User: The target is an OmpR/PhoB-type domain-containing protein from Mycobacteriales, possibly a single domain of it: MHLTPTEWGMLEVLVRNRGKLVGREELLKEVWGPAYATETHYLRVYLAQLRRKLEDDPSHPKHLLTESGMGYRFEA

The starting binder is a nanobody: QVQLQESGGGLVQAGGSLRLSCAASGNTSSLILMGWYRQAPGKEREFVAAILKSGSTFYADSVKGRFTISRDNAKNTVYLQMNSLKPEDTAVYYCASIFKGYWGQGTQVTVSS

Backbone model:
């Protein structure tokens, strides 16, 4: 299994914030930098890629969670 | 497809140290995030520490500075070095492949005062 540098970056931010909501703008800034703070469609694409690679059932994730309208959270 | 086996638990005096090992076998290519959990009698299982295949480490606040997680990817083994142990650390410790939900059988750690 291989994660791209961006996938690693997103995963590390979410795991570092275990149990805490990470807002969309914050996550974009941390992974892609300040210039990308409004590119929220990247989050959907990369989260789907991470779920496909990591979750047992990507369509029913247990760990890489979306908090609708707010952001994302990793549960251990 | 993956078997996890913990070792290194036991009885230790407060202030002492133990080193737990978790050997993984089977289809280990998917073990991206490995971790340790613990469960004390009458309590829910709680997160202790995790390590990414990249080497990045994460800890529960209650163990920071006392416990160190590490991994040897060539041996498919994860370690938990537990220093400055307290009676509150008494629990069954479980190794886990967090995303895939594989669990070891657990190893008892008992810290006497």
């Amino acid at each position: 299994m291989h994660l791209t540098p961006t996938e690693w970056g997103m995963l590390e931010v979410l795991v570092r914030n275990r149990g805490k909501l990470v807002g969309r703008e914050e996550l974009l800034k941390e992974v892609w930098g300040p210039a990308y703070a409004t590119e929220t469609h990247y989050l959907r694409v990369y989260l789907a890629q991470l779920r496909r690679k990591l979750e047992d059932d990507p369509s029913h994730p247990k760990h890489l969670l979306t908090e609708s309208g707010m952001g994302y959270r990793f549960e251990a | 497809q993956v078997q996890l086996q913990e070792s290194g638990g036991g009885l230790v005096q407060a202030g002492g140290s133990l080193r737990l090992s978790c050997a993984a076998s089977g289809n280990t290519s998917s073990l991206i995030l490995m971790g340790w959990y613990r469960q004390a009698p009458g309590k829910e299982r709680e997160f202790v520490a995790a390590i990414l295949k990249s080497g990045s480490t994460f800890y529960a606040d209650s163990v920071k500075g006392r416990f160190t997680i590490s991994r040897d990817n060539a041996k498919n083994t994860v370690y938990l070095q537990m220093n400055s142990l307290k009676p509150e650390d008494t629990a069954v410790y479980y190794c886990a492949s967090i995303f895939k939900g594989y669990w070891g059988q657990g190893t008892q750690v008992t810290v006497s005062s």

Where does it sit?

Expert: It covers the target's helical residues Trp8, Leu11, Glu12, Val15, Arg16 and Leu54, strand residues Leu64 and Phe74, and loop residues Met1, Arg18, His63 and Ala76. Numbering runs sequentially along each chain, with no antibody scheme. All structures and binding effects here are computed, not measured. Each design is compared with the template, the best design so far.

User: Consider S29D/K53L/F58Y. Is it predicted to raise, lower, or preserve binding?

Expert: Raise it, so this design becomes the template. The binder's Tyr58 rests on the target's Val15 and Arg16, as Phe58 does. Binder positions 29 and 53 only graze the target's Met1 and Trp8, respectively, before and after. The contacts don't explain the gain, and no single substitution can be credited.

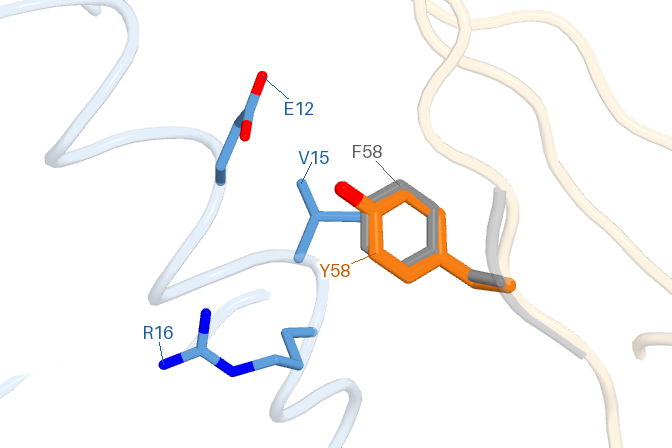
F58Y near the target's Glu12, Val15 and Arg16, with the old side chain gray, the new one orange and target residues blue. Dashes in these pictures mark polar contacts in a single prediction; the text goes by what most predictions agree on, which may be fewer bonds.

User: What is the expected affinity change for S56Y/Y59K/F99Q?

Expert: A large decrease, with no reliable placement of the binder. In the template's CDR2, Ser56 hydrogen-bonds to the target's Glu12 and Tyr59 brushes its Arg18. Phe99, in CDR3, nestles among the target's Leu11, Leu54, His63, Leu64 and Phe74. Polar glutamine plausibly suits that greasy patch poorly, though the other substitutions may contribute.

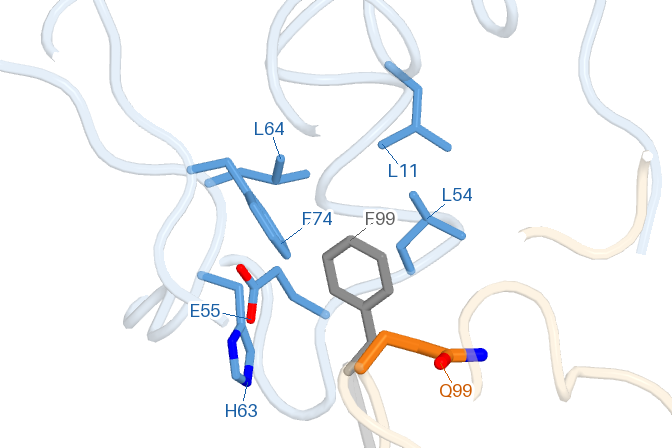
F99Q, laid onto the template's pose, near the target's Leu11, Leu54, His63, Leu64 and Phe74.

User: What's L33Y/S54Q/F99V likely to do to binding?

Expert: Likely diminish it sharply, and the model settles on no clear arrangement. The template's Leu33, in CDR1, lies against the target's Val15 and Phe74, while its Ser54 touches Trp8 and hydrogen-bonds to Glu12. Tyrosine may crowd position 33, and valine may underfill the space Phe99 occupies, but these effects can't be separated.

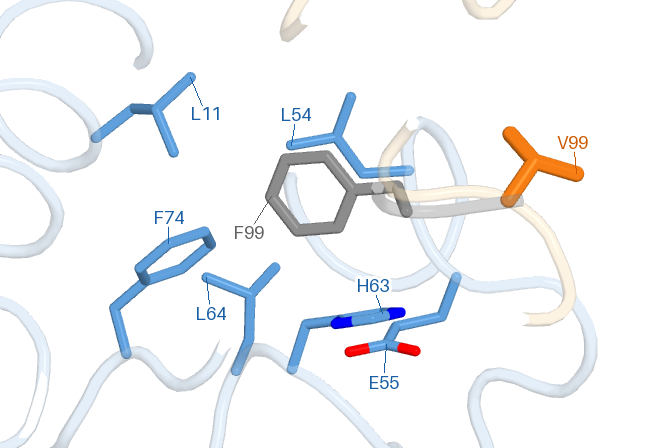
F99V near the target's Leu11, Leu54, His63, Leu64 and Phe74.

User: Consider I32L/L52D/S54V. Does predicted binding rise, fall, or hold?

Expert: It falls steeply, leaving the binder's position uncertain. The template's Ile32 contacts the target's Met1, Trp8 and Leu54, and its Leu52 contacts Trp8, Leu11 and Glu12. Aspartate would bring negative charge beside Glu12, while valine can't make Ser54's side-chain hydrogen bond. Either could hurt, as could reshaping position 32.

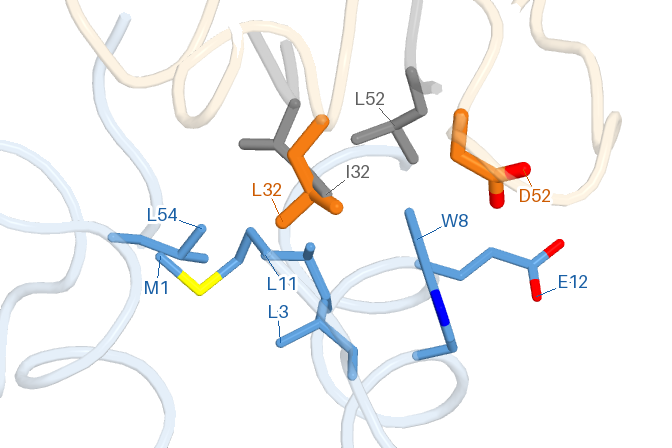
I32L and L52D near the target's Met1, Trp8, Leu11, Glu12 and Leu54.

User: What affinity change is expected for S54R?

Expert: An increase, making this the new template. The binder's Arg54 keeps serine's contact with the target's Trp8 and replaces the hydrogen bond to Glu12 with a salt bridge. Arginine's long stem and positive tip seem well matched to an aromatic ring beside an acid.

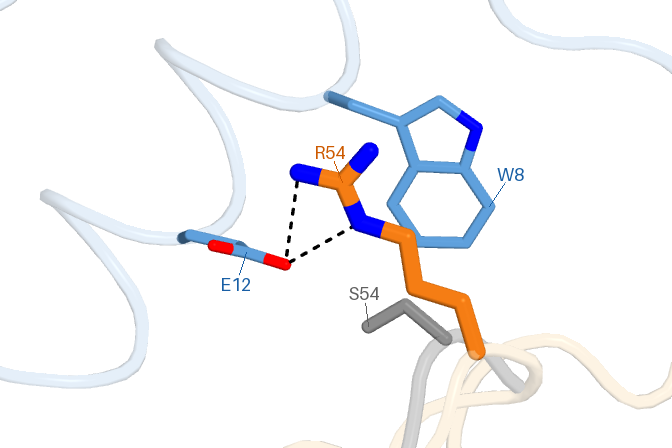
S54R beside the target's Trp8 and Glu12.

User: What's L52Y/R54Y/Y58H likely to do?

Expert: Likely weaken binding greatly, and no convincing complex emerges. Tyrosine at binder position 54 can't form the salt bridge to the target's Glu12, and at 52 it may be too bulky for leucine's place by Trp8 and Leu11. Histidine also offers Val15 and Arg16 a smaller ring than Tyr58 does. The blame could be shared.

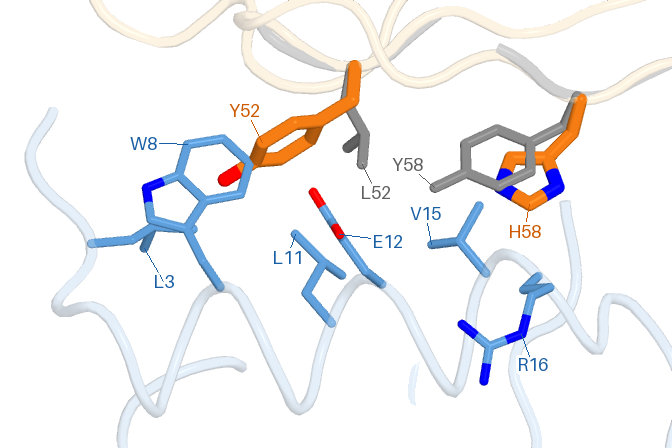
L52Y and Y58H, laid onto the template's pose, near the target's Trp8, Leu11, Glu12, Val15 and Arg16.

User: Consider I32P/L33P/Y58E. Should it raise, lower, or preserve predicted binding?

Expert: Lower it drastically, with no dependable docking. Consecutive prolines could distort CDR1, which in the template meets the target's Met1, Trp8, Leu54, Val15 and Phe74. Glutamate also removes the binder's ring from Val15 and Arg16. This design alone can't tell those effects apart.

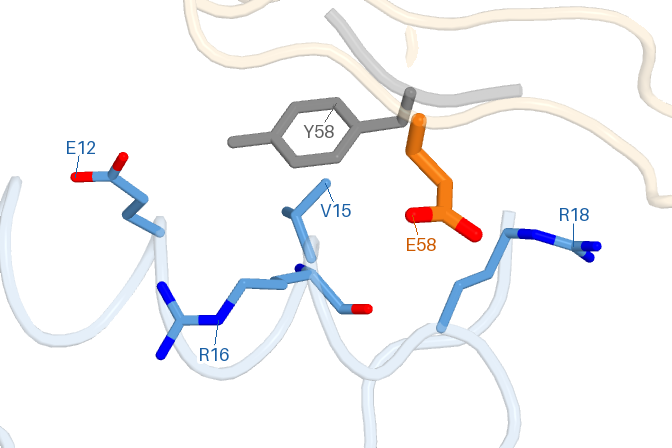
Y58E near the target's Glu12, Val15, Arg16 and Arg18.

User: What is the expected affinity change for L33D?

Expert: A large decrease. The binder's Leu33 lies on the target's Val15 and Phe74, whereas Asp33 makes no consistent contact. The binder's Leu52 also loses Leu11 and Glu12, though its Ile32 picks up Leu3 and its Ile98 settles against His63. A short, charged side chain apparently can't cover this nonpolar spot, and the neighbouring contacts shift.

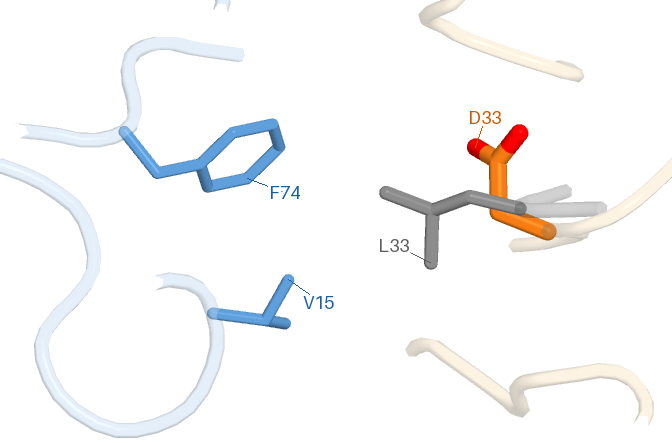
L33D near the target's Val15 and Phe74.

User: What's Y58E alone likely to do to binding?

Expert: Likely enhance it, and it joins the template. The binder's Glu58 gives up tyrosine's contacts with the target's Val15 and Arg16 to lie against Arg18 and form a salt bridge with it. The binder's Tyr59 gains a backbone hydrogen bond to Arg18, and its Leu52 now reaches Val15. The charge pairing probably drives the gain, which points to the prolines as the trouble in I32P/L33P/Y58E.

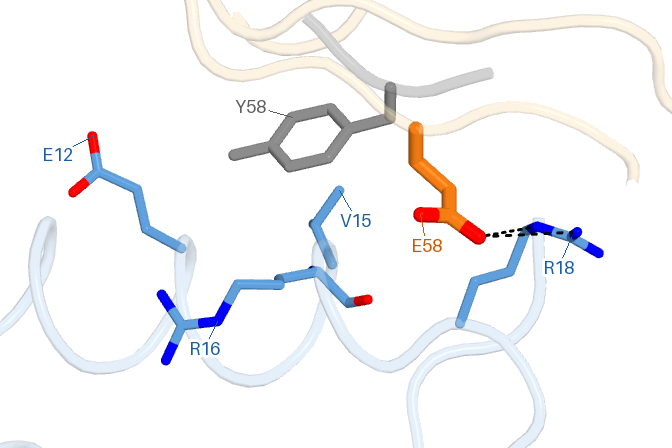
Y58E beside the target's Glu12, Val15, Arg16 and Arg18.

User: Consider L52E. Is binding predicted to rise, fall, or hold?

Expert: To fall a long way. The binder's Leu52 fits against the target's Trp8, Leu11, Glu12 and Val15. Glutamate trades that packing for a negative charge close to Glu12. Repulsion and lost nonpolar contact probably both matter, and may also apply to the earlier design containing L52D.

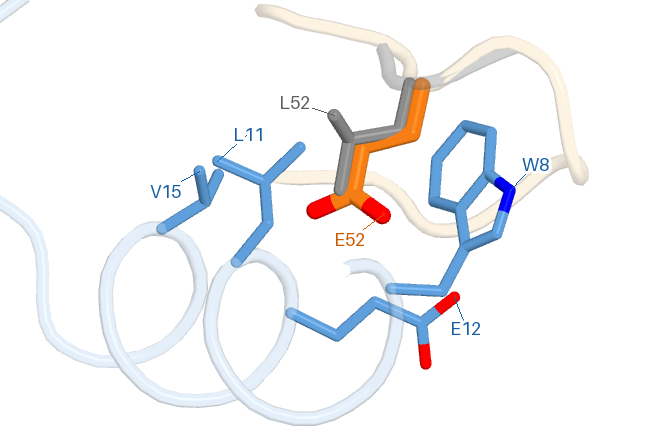
L52E near the target's Trp8, Leu11, Glu12 and Val15.

User: What affinity change is expected for L33G/R54E/I98V?

Expert: A large decrease, without a trustworthy binding mode. Glycine strips away the binder side chain covering the target's Val15 and Phe74, and Glu54 would repel the Glu12 that arginine attracts. The template's Ile98 touches the target's Ala76 and makes a backbone hydrogen bond to His63. Valine there looks milder, but its effect isn't isolated.

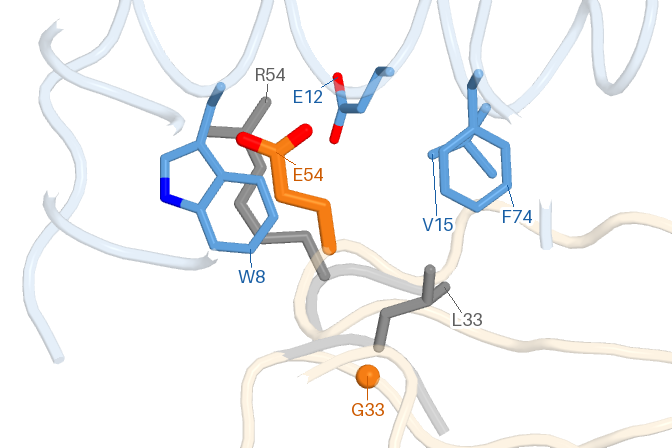
R54E and L33G, laid onto the template's pose, near the target's Trp8, Glu12, Val15 and Phe74.

User: What's S56V likely to do to binding?

Expert: Likely nothing, so the template keeps serine. By now the binder's Ser56 only skims the target's Glu12, while Val56 rests against Glu12 and Arg16. Extra nonpolar contact with these charged residues seems to be worth little.

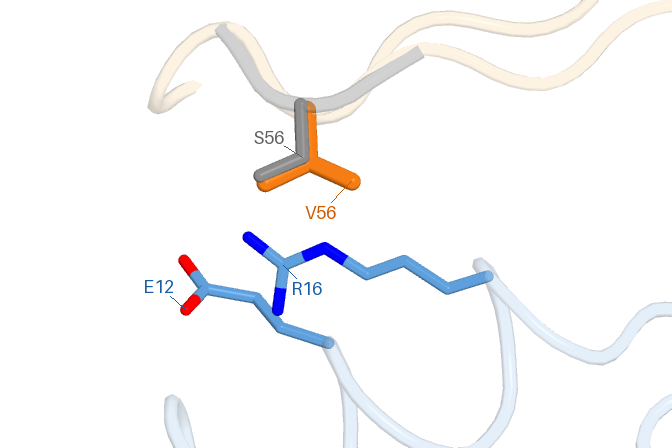
S56V beside the target's Glu12 and Arg16.

User: Consider L52I/I98H/F99Y. Does it raise, lower, or preserve predicted binding?

Expert: It lowers it heavily, and the model can't place the binder with confidence. Isoleucine alters the binder's shape against the target's Trp8 and Leu11, histidine puts a polar ring by Ala76, and tyrosine adds a hydroxyl near Leu64 and Phe74. Even modest changes may upset a close fit, but which matters here is unresolved.

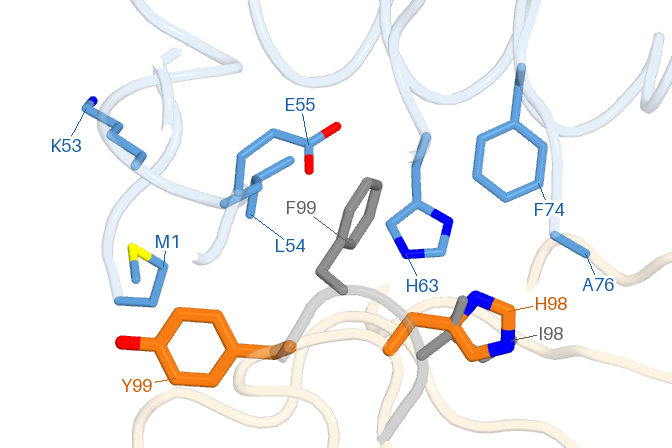
F99Y and I98H, laid onto the template's pose, near the target's Leu54, His63, Phe74 and Ala76.

User: What is the expected affinity change for F99P?

Expert: A large decrease, with no well-defined complex. The binder loses the ring that sits among the target's Leu11, Leu54, His63, Leu64 and Phe74. That suggests Phe99 is an anchor, consistent with the other designs that replace it, although proline may also bend CDR3.

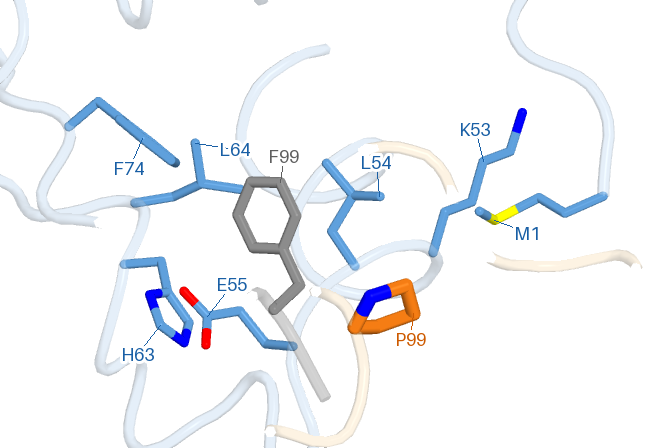
F99P near the target's Leu54, His63, Leu64 and Phe74.

User: What's L53M likely to do to binding?

Expert: Likely little, and the template stays. The binder's Leu53, which now leans on the target's Trp8, gives way to a methionine that does the same. The two similarly sized nonpolar side chains appear interchangeable here.

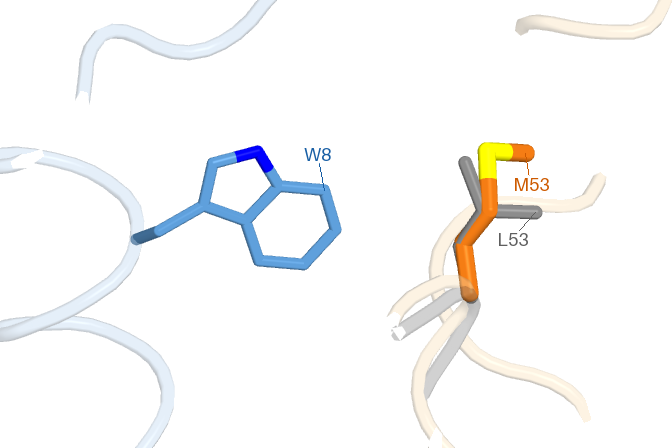
L53M beside the target's Trp8.

User: Consider I32F. Is it predicted to raise, lower, or preserve binding?

Expert: Lower it, so isoleucine stays. The binder's Phe32 keeps the contacts with the target's Met1, Trp8 and Leu54 and adds Leu3. The contacts alone don't explain the loss; perhaps the larger ring fits awkwardly.

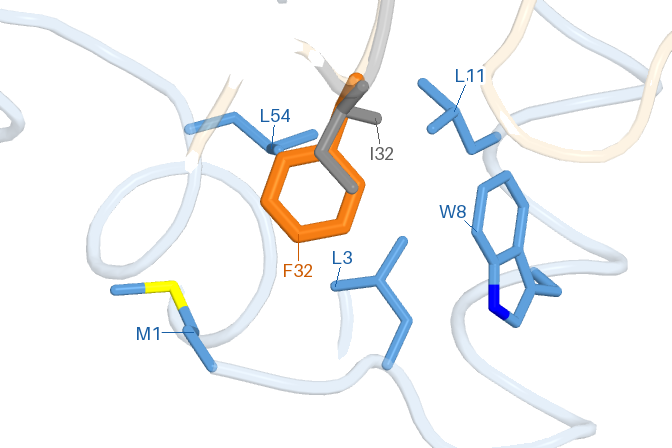
I32F among the target's Met1, Leu3, Trp8, Leu11 and Leu54.

User: What affinity change is expected for R54W?

Expert: A large decrease. The binder's Trp54 still touches the target's Trp8 but loses the salt bridge to Glu12. The binder's Ser56 gains contact and a hydrogen bond with Glu12, apparently without compensating. Since uncharged serine is workable at 54 in earlier templates, tryptophan's bulk may add to the cost.

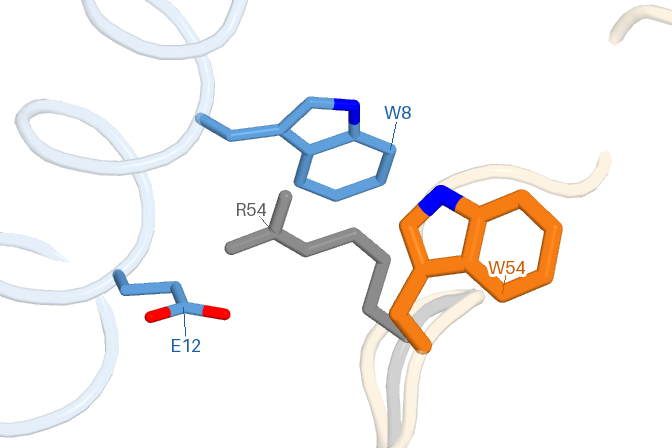
R54W beside the target's Trp8 and Glu12.

User: What's L53A likely to do to binding?

Expert: Likely nothing to speak of, so leucine remains. The binder's Ala53 still touches the target's Trp8. With alanine, leucine and methionine faring alike, side-chain size seems unimportant here.

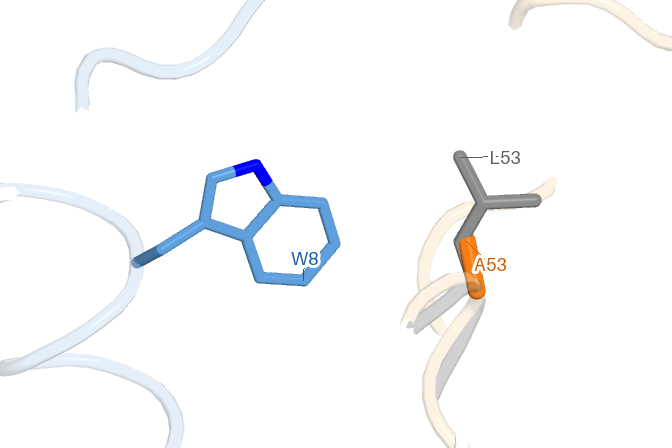
L53A beside the target's Trp8.

User: Which design comes out best?

Expert: The one carrying S29D/K53L/S54R/F58E: QVQLQESGGGLVQAGGSLRLSCAASGNTDSLILMGWYRQAPGKEREFVAAILLRGSTEYADSVKGRFTISRDNAKNTVYLQMNSLKPEDTAVYYCASIFKGYWGQGTQVTVSS

It is predicted to bind far better than the start, with a confidently modelled interface in which its Asp29 also touches the target's Met1 and hydrogen-bonds to that residue's backbone.

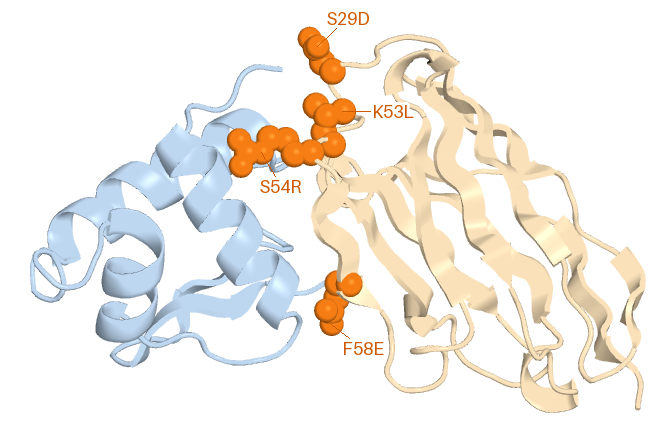
The whole final complex, with the target pale blue, the binder pale orange and side chains that differ from the start as orange spheres.

User: What does this target want from a binder?

Expert: The predictions favor a nonpolar core flanked by complementary charges. The core uses the binder's Phe99 against the target's Leu11, Leu54, His63, Leu64 and Phe74, Leu33 over Val15 and Phe74, Leu52 by Trp8, Leu11 and Val15, and Ile32 by Met1, Trp8 and Leu54. Around it, they favor arginine at binder position 54 to pair with the target's Glu12, and glutamate at 58 to pair with Arg18. Positions 53 and 56 tolerate the nonpolar substitutions tried singly, without benefit.

They disfavor acids at 33 or 52, phenylalanine at 32, tryptophan at 54 and proline at 99, and probably prolines at 32 and 33 together. Touching more of the target is not enough: the clearest predicted gains come from matching its charges while leaving the core intact.